# Designing a minibinder for a Solanum pectinesterase inhibitor domain

The target, from a Solanum pectinesterase inhibitor domain-containing protein: MSLLKSGSANATATLEYLNQGNPKNASAESRASCFEGYRVASINLNHSIGQFKEKNIPEVAREVVVANGFISTCEEYQIEDATILSSYHYINDICQKVLKQIRNKLL

The starting minibinder, 92 residues long: SKKKKKLKELVKQLKIFIKAKKNRLKNLYKSYKEAIKFLKSALPKAKDEKKKKYIKALKKEEKEFKKSKEKVVKKLKEVKKKYKEVKKELKK

A model of the two together, with the target as the first chain:
């Protein structure tokens, strides 16, 4: 539960960071692609919180994989920005931890 | 002319949108493949009651993928059509 909440909050904060025109050293194309990726990640991680409460674990897994896949959109542009890099690694680590827990214990 | 300059800028913006939509479609396929891979790997380990939930998640991912793909392909077609129209007008 707390992992999903933390990931959702980070994805939402990253989305706002991008919406403000950051990072300024990235192209408009890079920012647009990052924005789309984190928007999808935010929606899926937020929805997964409710699905976890309902014990719909396969849906949680589906949404976490989708979220993790879409933050990779931004990484294709290799933006050299501390905030974007930190957000990617943080959310990726959360997603991997959640999927590992699902695989190991609760299928 | 002012009109030609505006048309050139619109062409540039449409190229950016086309590339963004192509990237969206590429990522949609990648995400779909990874989600299906994970759910299929979990299914044989699930108890009977949980198997139904994994099958439902697989069907939902397939449905969501088709819906999202259709939306992106439609938008890409619309933007490409507009791009061709603007380029044709620019040559006048």
């Amino acid at each position: 539960m707390s992992l999903l909440k933390s990931g959702s909050a980070n994805a939402t904060a990253t989305l706002e960071y991008l919406n403000q025109g950051n990072p300024k050293n990235a192209s408009a194309e890079s920012r647009a692609s990052c924005f789309e990726g984190y928007r999808v990640a935010s929606i899926n991680l937020n929805h997964s919180i409710g699905q976890f409460k309902e014990k719909n674990i396969p849906e949680v897994a589906r949404e976490v994989v989708v979220a993790n896949g879409f933050i990779s959109t931004c990484e294709e542009y290799q933006i050299e920005d501390a905030t974007i890099l930190s957000s990617y690694h943080y959310i990726n680590d959360i997603c991997q931890k959640v999927l590992k827990q699902i695989r190991n214990k609760l299928l | 002319s002012k009109k030609k300059k505006k048309l050139k800028e619109l062409v540039k913006q449409l190229k950016i949108f086309i590339k963004a939509k192509k990237n969206r479609l590429k990522n949609l396929y990648k995400s779909y493949k990874e989600a299906i891979k994970f759910l299929k790997s979990a299914l044989p380990k699930a108890k009977d009651e949980k198997k139904k939930k994994y099958i439902k998640a697989l069907k939902k991912e397939e449905k969501e993928f088709k819906k999202s793909k259709e939306k992106v392909v439609k938008k890409l077609k619309e933007v490409k059509k507009k791009y061709k129209e603007v380029k044709k007008e620019l040559k006048k």

The site is mostly helical. The binder's first helix runs from target E29 past F70 and V65 to L99 and R103, while its second lies against target P58, E59 and R62. All structures and binding effects here are computed rather than measured, and they could be mistaken.

Each candidate is compared with its parent, the best design so far. Residues belong to the binder unless marked as the target's.

## Around target V65 and P58

Does A35K strengthen, weaken or preserve binding? It weakens it, by the computed estimate, and is dropped. In the parent, A35 on the first helix rests its methyl group against target V65. Lysine is long and charged, so it probably fits this nonpolar contact poorly, although the candidate has no reliable pose to confirm that.

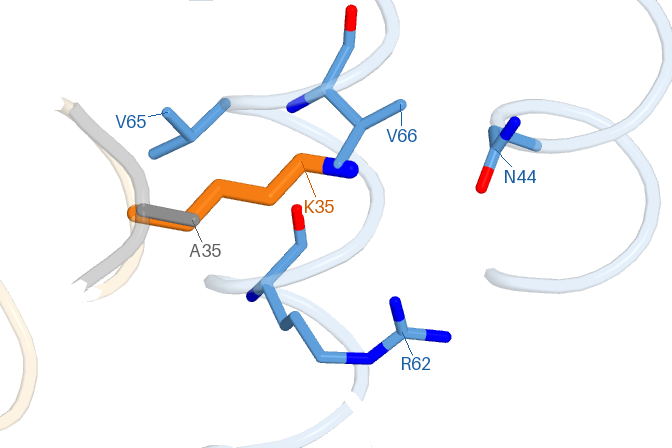
A35K laid onto the parent's pose, with the old side chain gray, the new one orange, and target N44, R62, V65 and V66 blue. Each close-up shows one of several predicted models, with close polar atoms joined by dashes; the discussion ignores those that don't recur across predictions.

Is E34D favourable or unfavourable for binding? Neither; the prediction is neutral, and the parent stays. E34, on the first helix, only grazes target V65, as does the shorter aspartate, which keeps the negative charge. Elsewhere, R24 settles against target E36 without evident benefit.

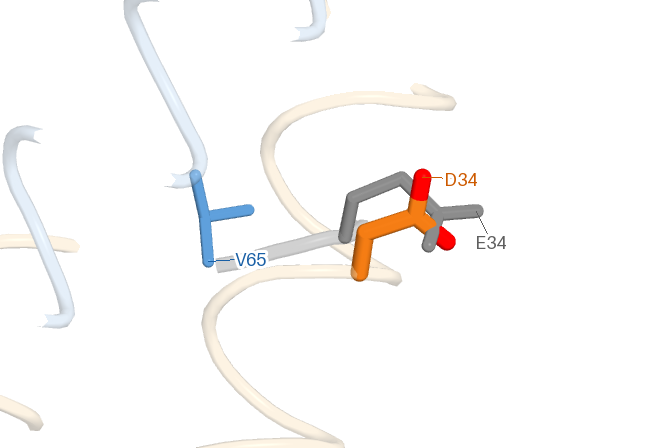
E34D beside target V65.

What verdict would you give S41E+Y54W? Very favourable; predicted binding rises sharply, and this becomes the parent. On the second helix, Y54 touches only target P58, whereas W54 spreads over target P58, A61, I102 and L106. On the first helix, S41 hydrogen-bonds to target R103, but E41 finds no lasting partner. The larger ring covering more nonpolar surface is the likelier explanation, though this pair cannot separate the two mutations.

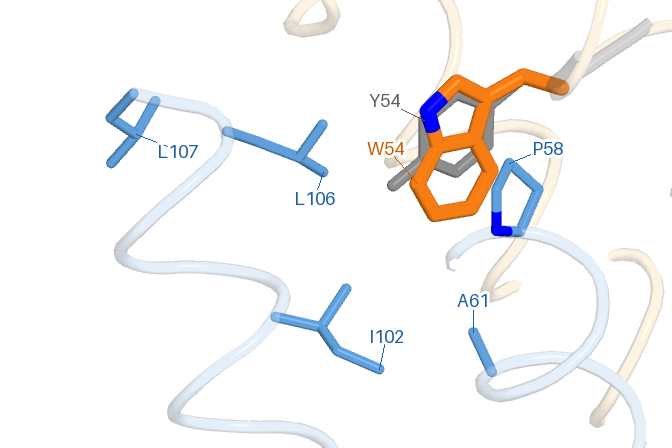
Y54W with target P58, A61, I102, L106 and L107.

## Along the binder's two contact helices

Is the S31A candidate predicted to bind more strongly? No, it appears comparable, so serine stays. Both side chains lie against target F70 from the first helix. Removing the hydroxyl costs nothing apparent, which suggests that a small side chain is enough in this parent.

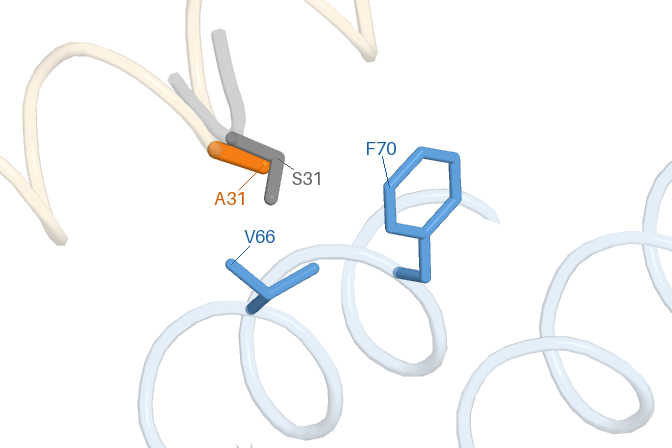
S31A near target V66 and F70.

What is your best estimate for K26R+W54Y: stronger, weaker or unchanged binding? Weaker, by this prediction, and neither mutation is kept. R26 turns a glancing contact with target E76 into a salt bridge, but K30 loses its own bridge to that residue. Y54 keeps target P58 and reaches target L107 while giving up target A61, I102 and L106. That lost coverage may outweigh the new contacts elsewhere, I16 with target A28 and K21 with target E36.

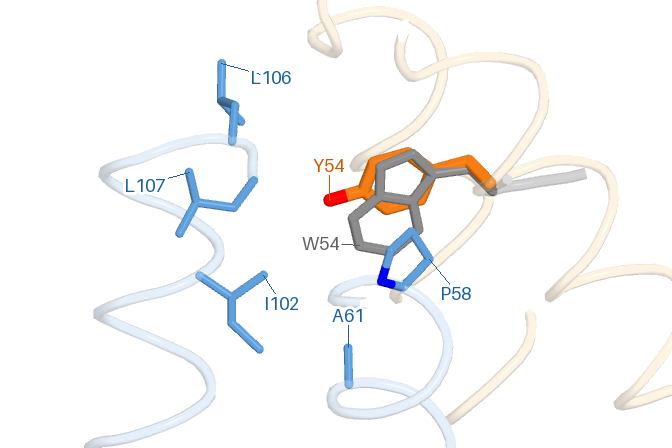
W54Y among target P58, A61, I102, L106 and L107.

Would you call F38W+A57N favourable or unfavourable? Strongly unfavourable in the prediction, so the parent stands. F38 normally nestles among target A61, V65, L99 and R103, and A57, on the second helix, meets target P58. A bulkier ring could crowd the first site, and a polar amide could suit the second poorly. The candidate cannot be placed with confidence, and either mutation could be responsible.

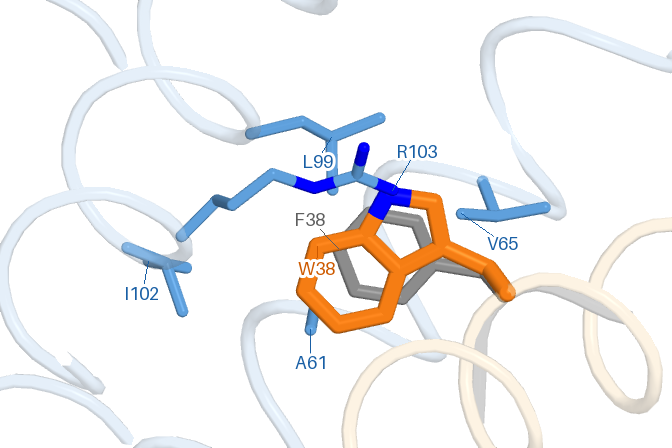
F38W with target A61, V65, L99, I102 and R103.

How would you judge N23S? Neutral; modelled binding is flat, and N23 remains. From the first helix, asparagine and serine each hydrogen-bond to target Y77, so the shorter polar side chain seems able to do the same job.

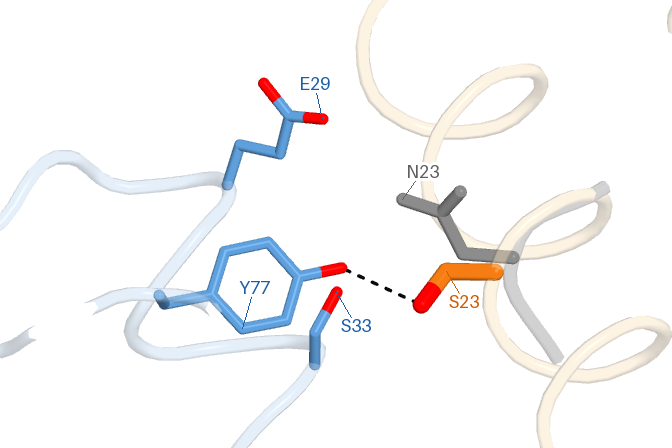
N23S near target E29, S33 and Y77.

Is A35K+K45E expected to bind more strongly? No, it is predicted to bind far more weakly and is discarded. In the parent, A35 sits against target V65, while K45 merely brushes target L106. No dependable pose emerges for the candidate. Lysine at 35 is the natural suspect, having already hurt on its own, but the charge reversal at 45 may add to the damage.

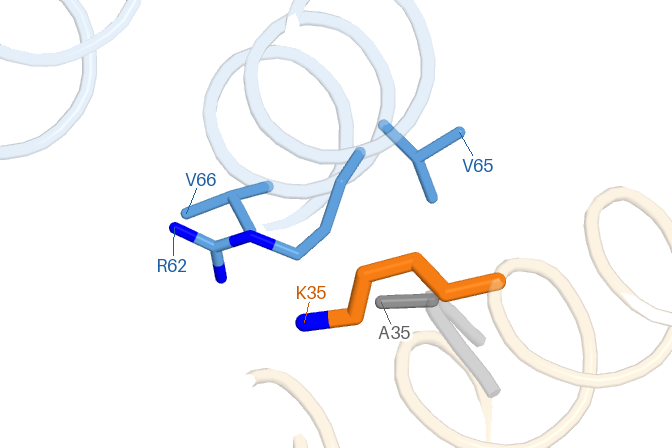
A35K beside target R62, V65 and V66.

## Near target R62 and E29

Does K45V+K60I strengthen, weaken or preserve binding? It preserves it, by the computed estimate, and the parent is unchanged. V45 makes fuller contact with target L106. On the second helix, I60 still lies against target R62, shedding lysine's like-charge repulsion there but also its salt bridge to target E59. The bridge from K30 to target E76 disappears too. These gains and losses may roughly cancel.

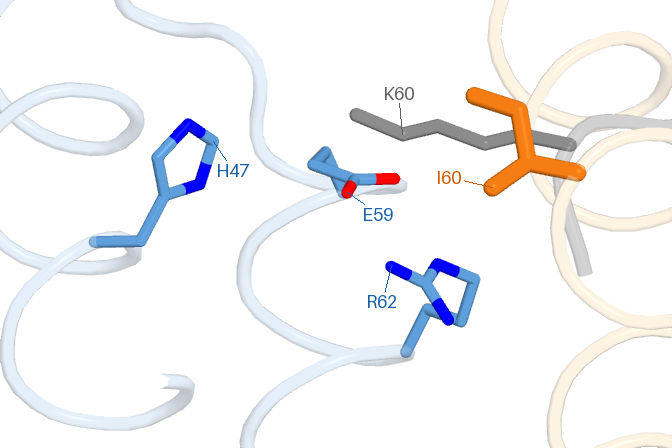
K60I with target H47, E59 and R62.

Does E61Y work for or against binding? Heavily against, as modelled, so it is dropped. E61, on the second helix, forms a salt bridge with target R62. Tyrosine touches target R62 and V66 but offers no negative charge. E64 picks up a bridge to the arginine, yet L39 and K60 both lose their packing against it, suggesting that the ring disturbs the fit around this target residue.

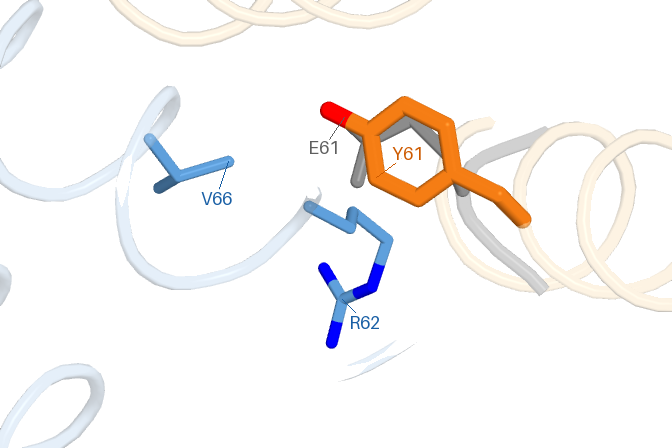
E61Y beside target R62 and V66.

What is your verdict on A20V? Favourable; predicted binding goes up, and V20 joins the parent. Alanine at this first-helix position makes no consistent contact, whereas valine reaches target E29 and A32. Its two extra carbons plausibly fill a small gap. Next door, K21 gains a salt bridge to target E36, which may also help.

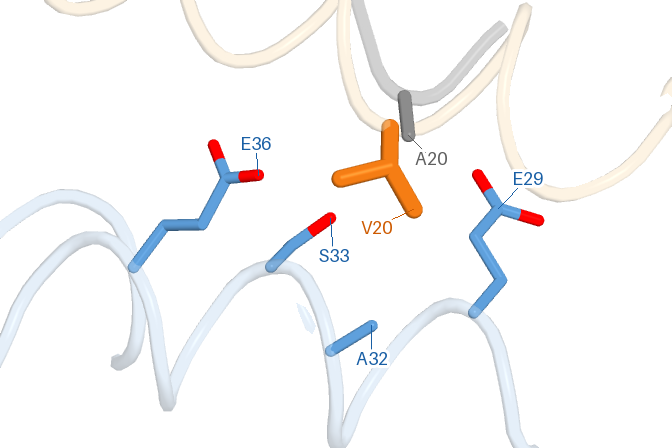
A20V with target E29, A32, S33 and E36.

Should K63E be expected to tighten binding? No, the prediction is about the same, and K63 stays. Neither side chain at this second-helix position keeps in contact with the target, which probably explains why even a charge reversal matters so little.

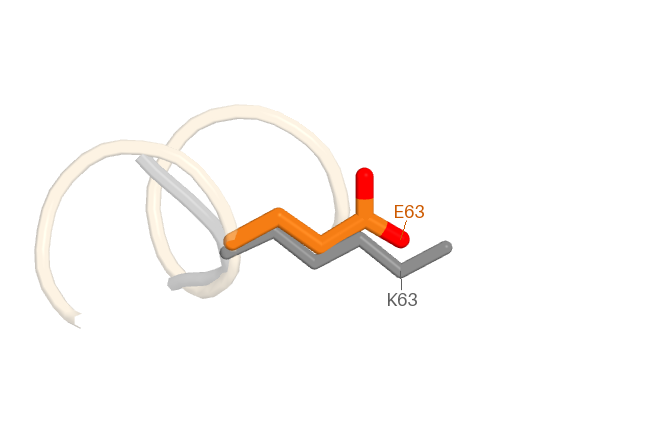
K63E, with no target residue close enough to be drawn.

## The patch around target A61 and I102

Would you estimate that W54Y alone strengthens, weakens or preserves binding? It weakens it, by this prediction, so tryptophan stays. Tyrosine again holds target P58 and L107 but leaves target A61, I102 and L106. A new hydrogen bond from K53 to the backbone of target K55 does not make up the difference. With E41 unchanged, this comparison isolates the value of tryptophan, which probably comes from its broader nonpolar face.

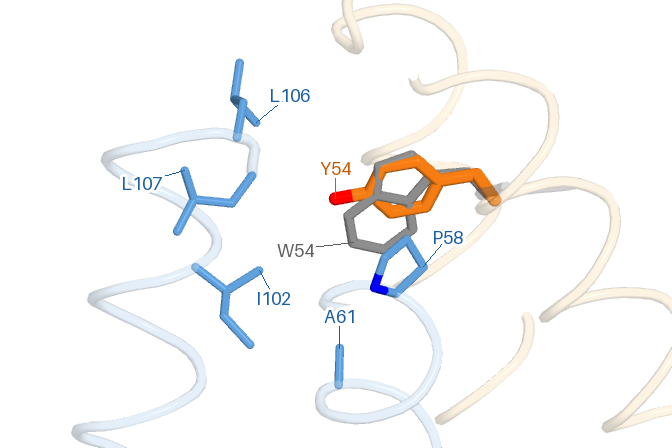
W54Y beside target P58, A61, I102, L106 and L107.

Is K30V+F38L favourable or unfavourable? Very unfavourable for predicted binding, and both mutations are discarded. V30 cannot form lysine's salt bridge to target E76. L38 retains only target A61, losing target V65, L99 and R103, and W54 slips off target I102. Leucine seems too small to replace the aromatic ring, though the lost bridge may share the blame.

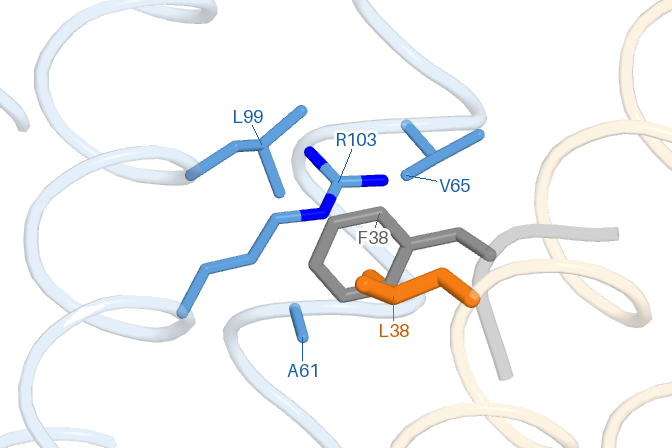
F38L with target A61, V65, L99 and R103.

## Target F70 and the surface on either side

What verdict does S31W deserve? Unfavourable; modelled binding falls steeply, and serine remains. Tryptophan keeps the contact with target F70 and adds packing and a backbone hydrogen bond at target G69. However, V20 loses its packing against target E29, N27 against target T73, and K60 against target R62. Such scattered losses suggest that the large ring wedges the surfaces apart.

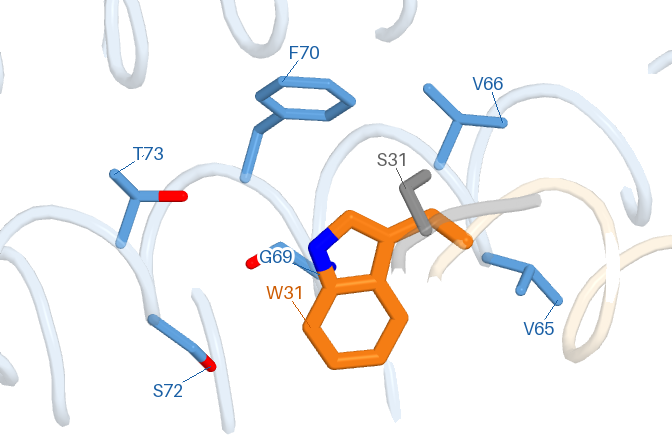
S31W among target V65, V66, G69, F70, S72 and T73.

Is V20W+R24L predicted to bind more strongly? No, it appears far weaker and is set aside. W20 touches target A32 but loses valine's contact with target E29. On the same helix, L24 escapes arginine's repulsion from target R39, but trades a salt bridge with target E36 for simple packing and no longer reaches target F70. K21 loses its bridge to target E36 as well. Excess bulk at 20, lost partners at 24, or both could explain the fall.

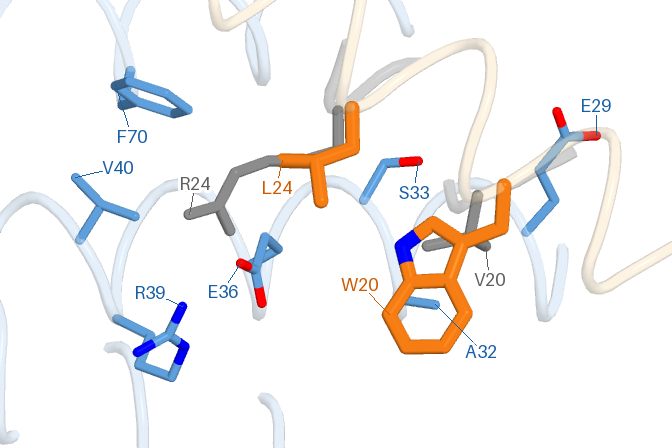
V20W+R24L near target E29, A32, E36, R39 and F70.

What is your estimate for R24Y+E61Q: stronger, weaker or unchanged binding? Stronger, as computed, and it becomes the parent. Y24 lies against target E36 and F70, giving up a salt bridge but removing a positive charge near target R39. Q61 stays against target R62, with a hydrogen bond replacing the salt bridge. S31 also gains packing on target G69 and hydrogen bonds to the backbone of target G69 and F70. The helix may be seated more closely, but neither mutation can be credited alone.

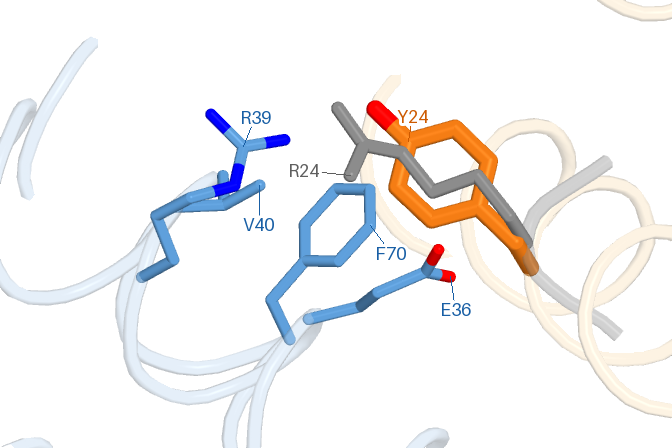
R24Y with target E36, R39, V40 and F70.

Would A35I be favourable or unfavourable? Strongly unfavourable in the prediction, so alanine stays. Isoleucine keeps target V65 and adds target R62, while N23, Y24 and K45 gain contacts with target Y77, V40 and L107, respectively. Yet S31 loses its packing and hydrogen bond at target G69, and V20 leaves target E29. Since both a charged and a nonpolar replacement fare badly at 35, size is the likely problem.

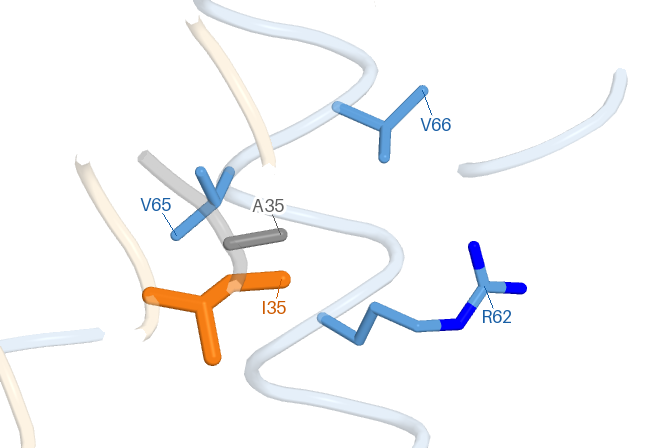
A35I beside target R62, V65 and V66.

## The whole interface

The best design carries A20V+R24Y+S41E+Y54W+E61Q. Its interface is confidently modelled, and it is predicted to bind far better than the starting minibinder.

Its sequence: SKKKKKLKELVKQLKIFIKVKKNYLKNLYKSYKEAIKFLKEALPKAKDEKKKKWIKALKKQEKEFKKSKEKVVKKLKEVKKKYKEVKKELKK

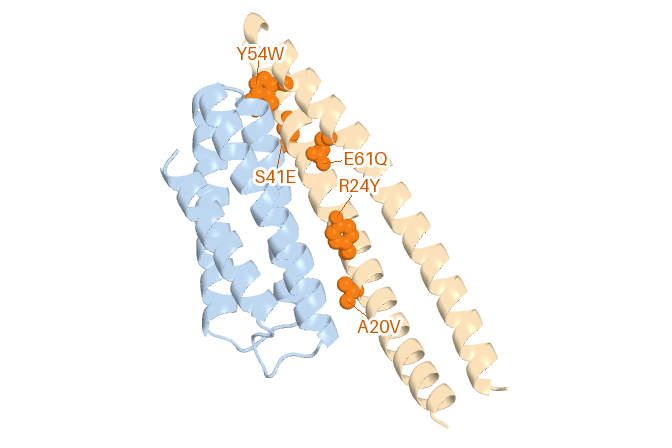
The final complex, with the target pale blue, the binder pale orange and the side chains that differ from the start as orange spheres.

The predictions favour aromatic cover for the patch around target A61 and I102: tryptophan at 54 and, on the evidence of paired mutations, phenylalanine at 38. They favour a modest nonpolar side chain, valine, at 20, and small residues where the first helix lies close to the target: serine or alanine at 31 and alanine at 35. Position 61 does best as a polar partner for target R62, either glutamate or glutamine, the latter tested only alongside tyrosine at 24 over target E36 and F70.

The mutations tried at 23, 34 and 63 make little predicted difference. The changes to avoid are added bulk at 31 or 35 and tyrosine at 54 or 61. Against this target, the predictions favour new contacts that leave the rest of the interface in place.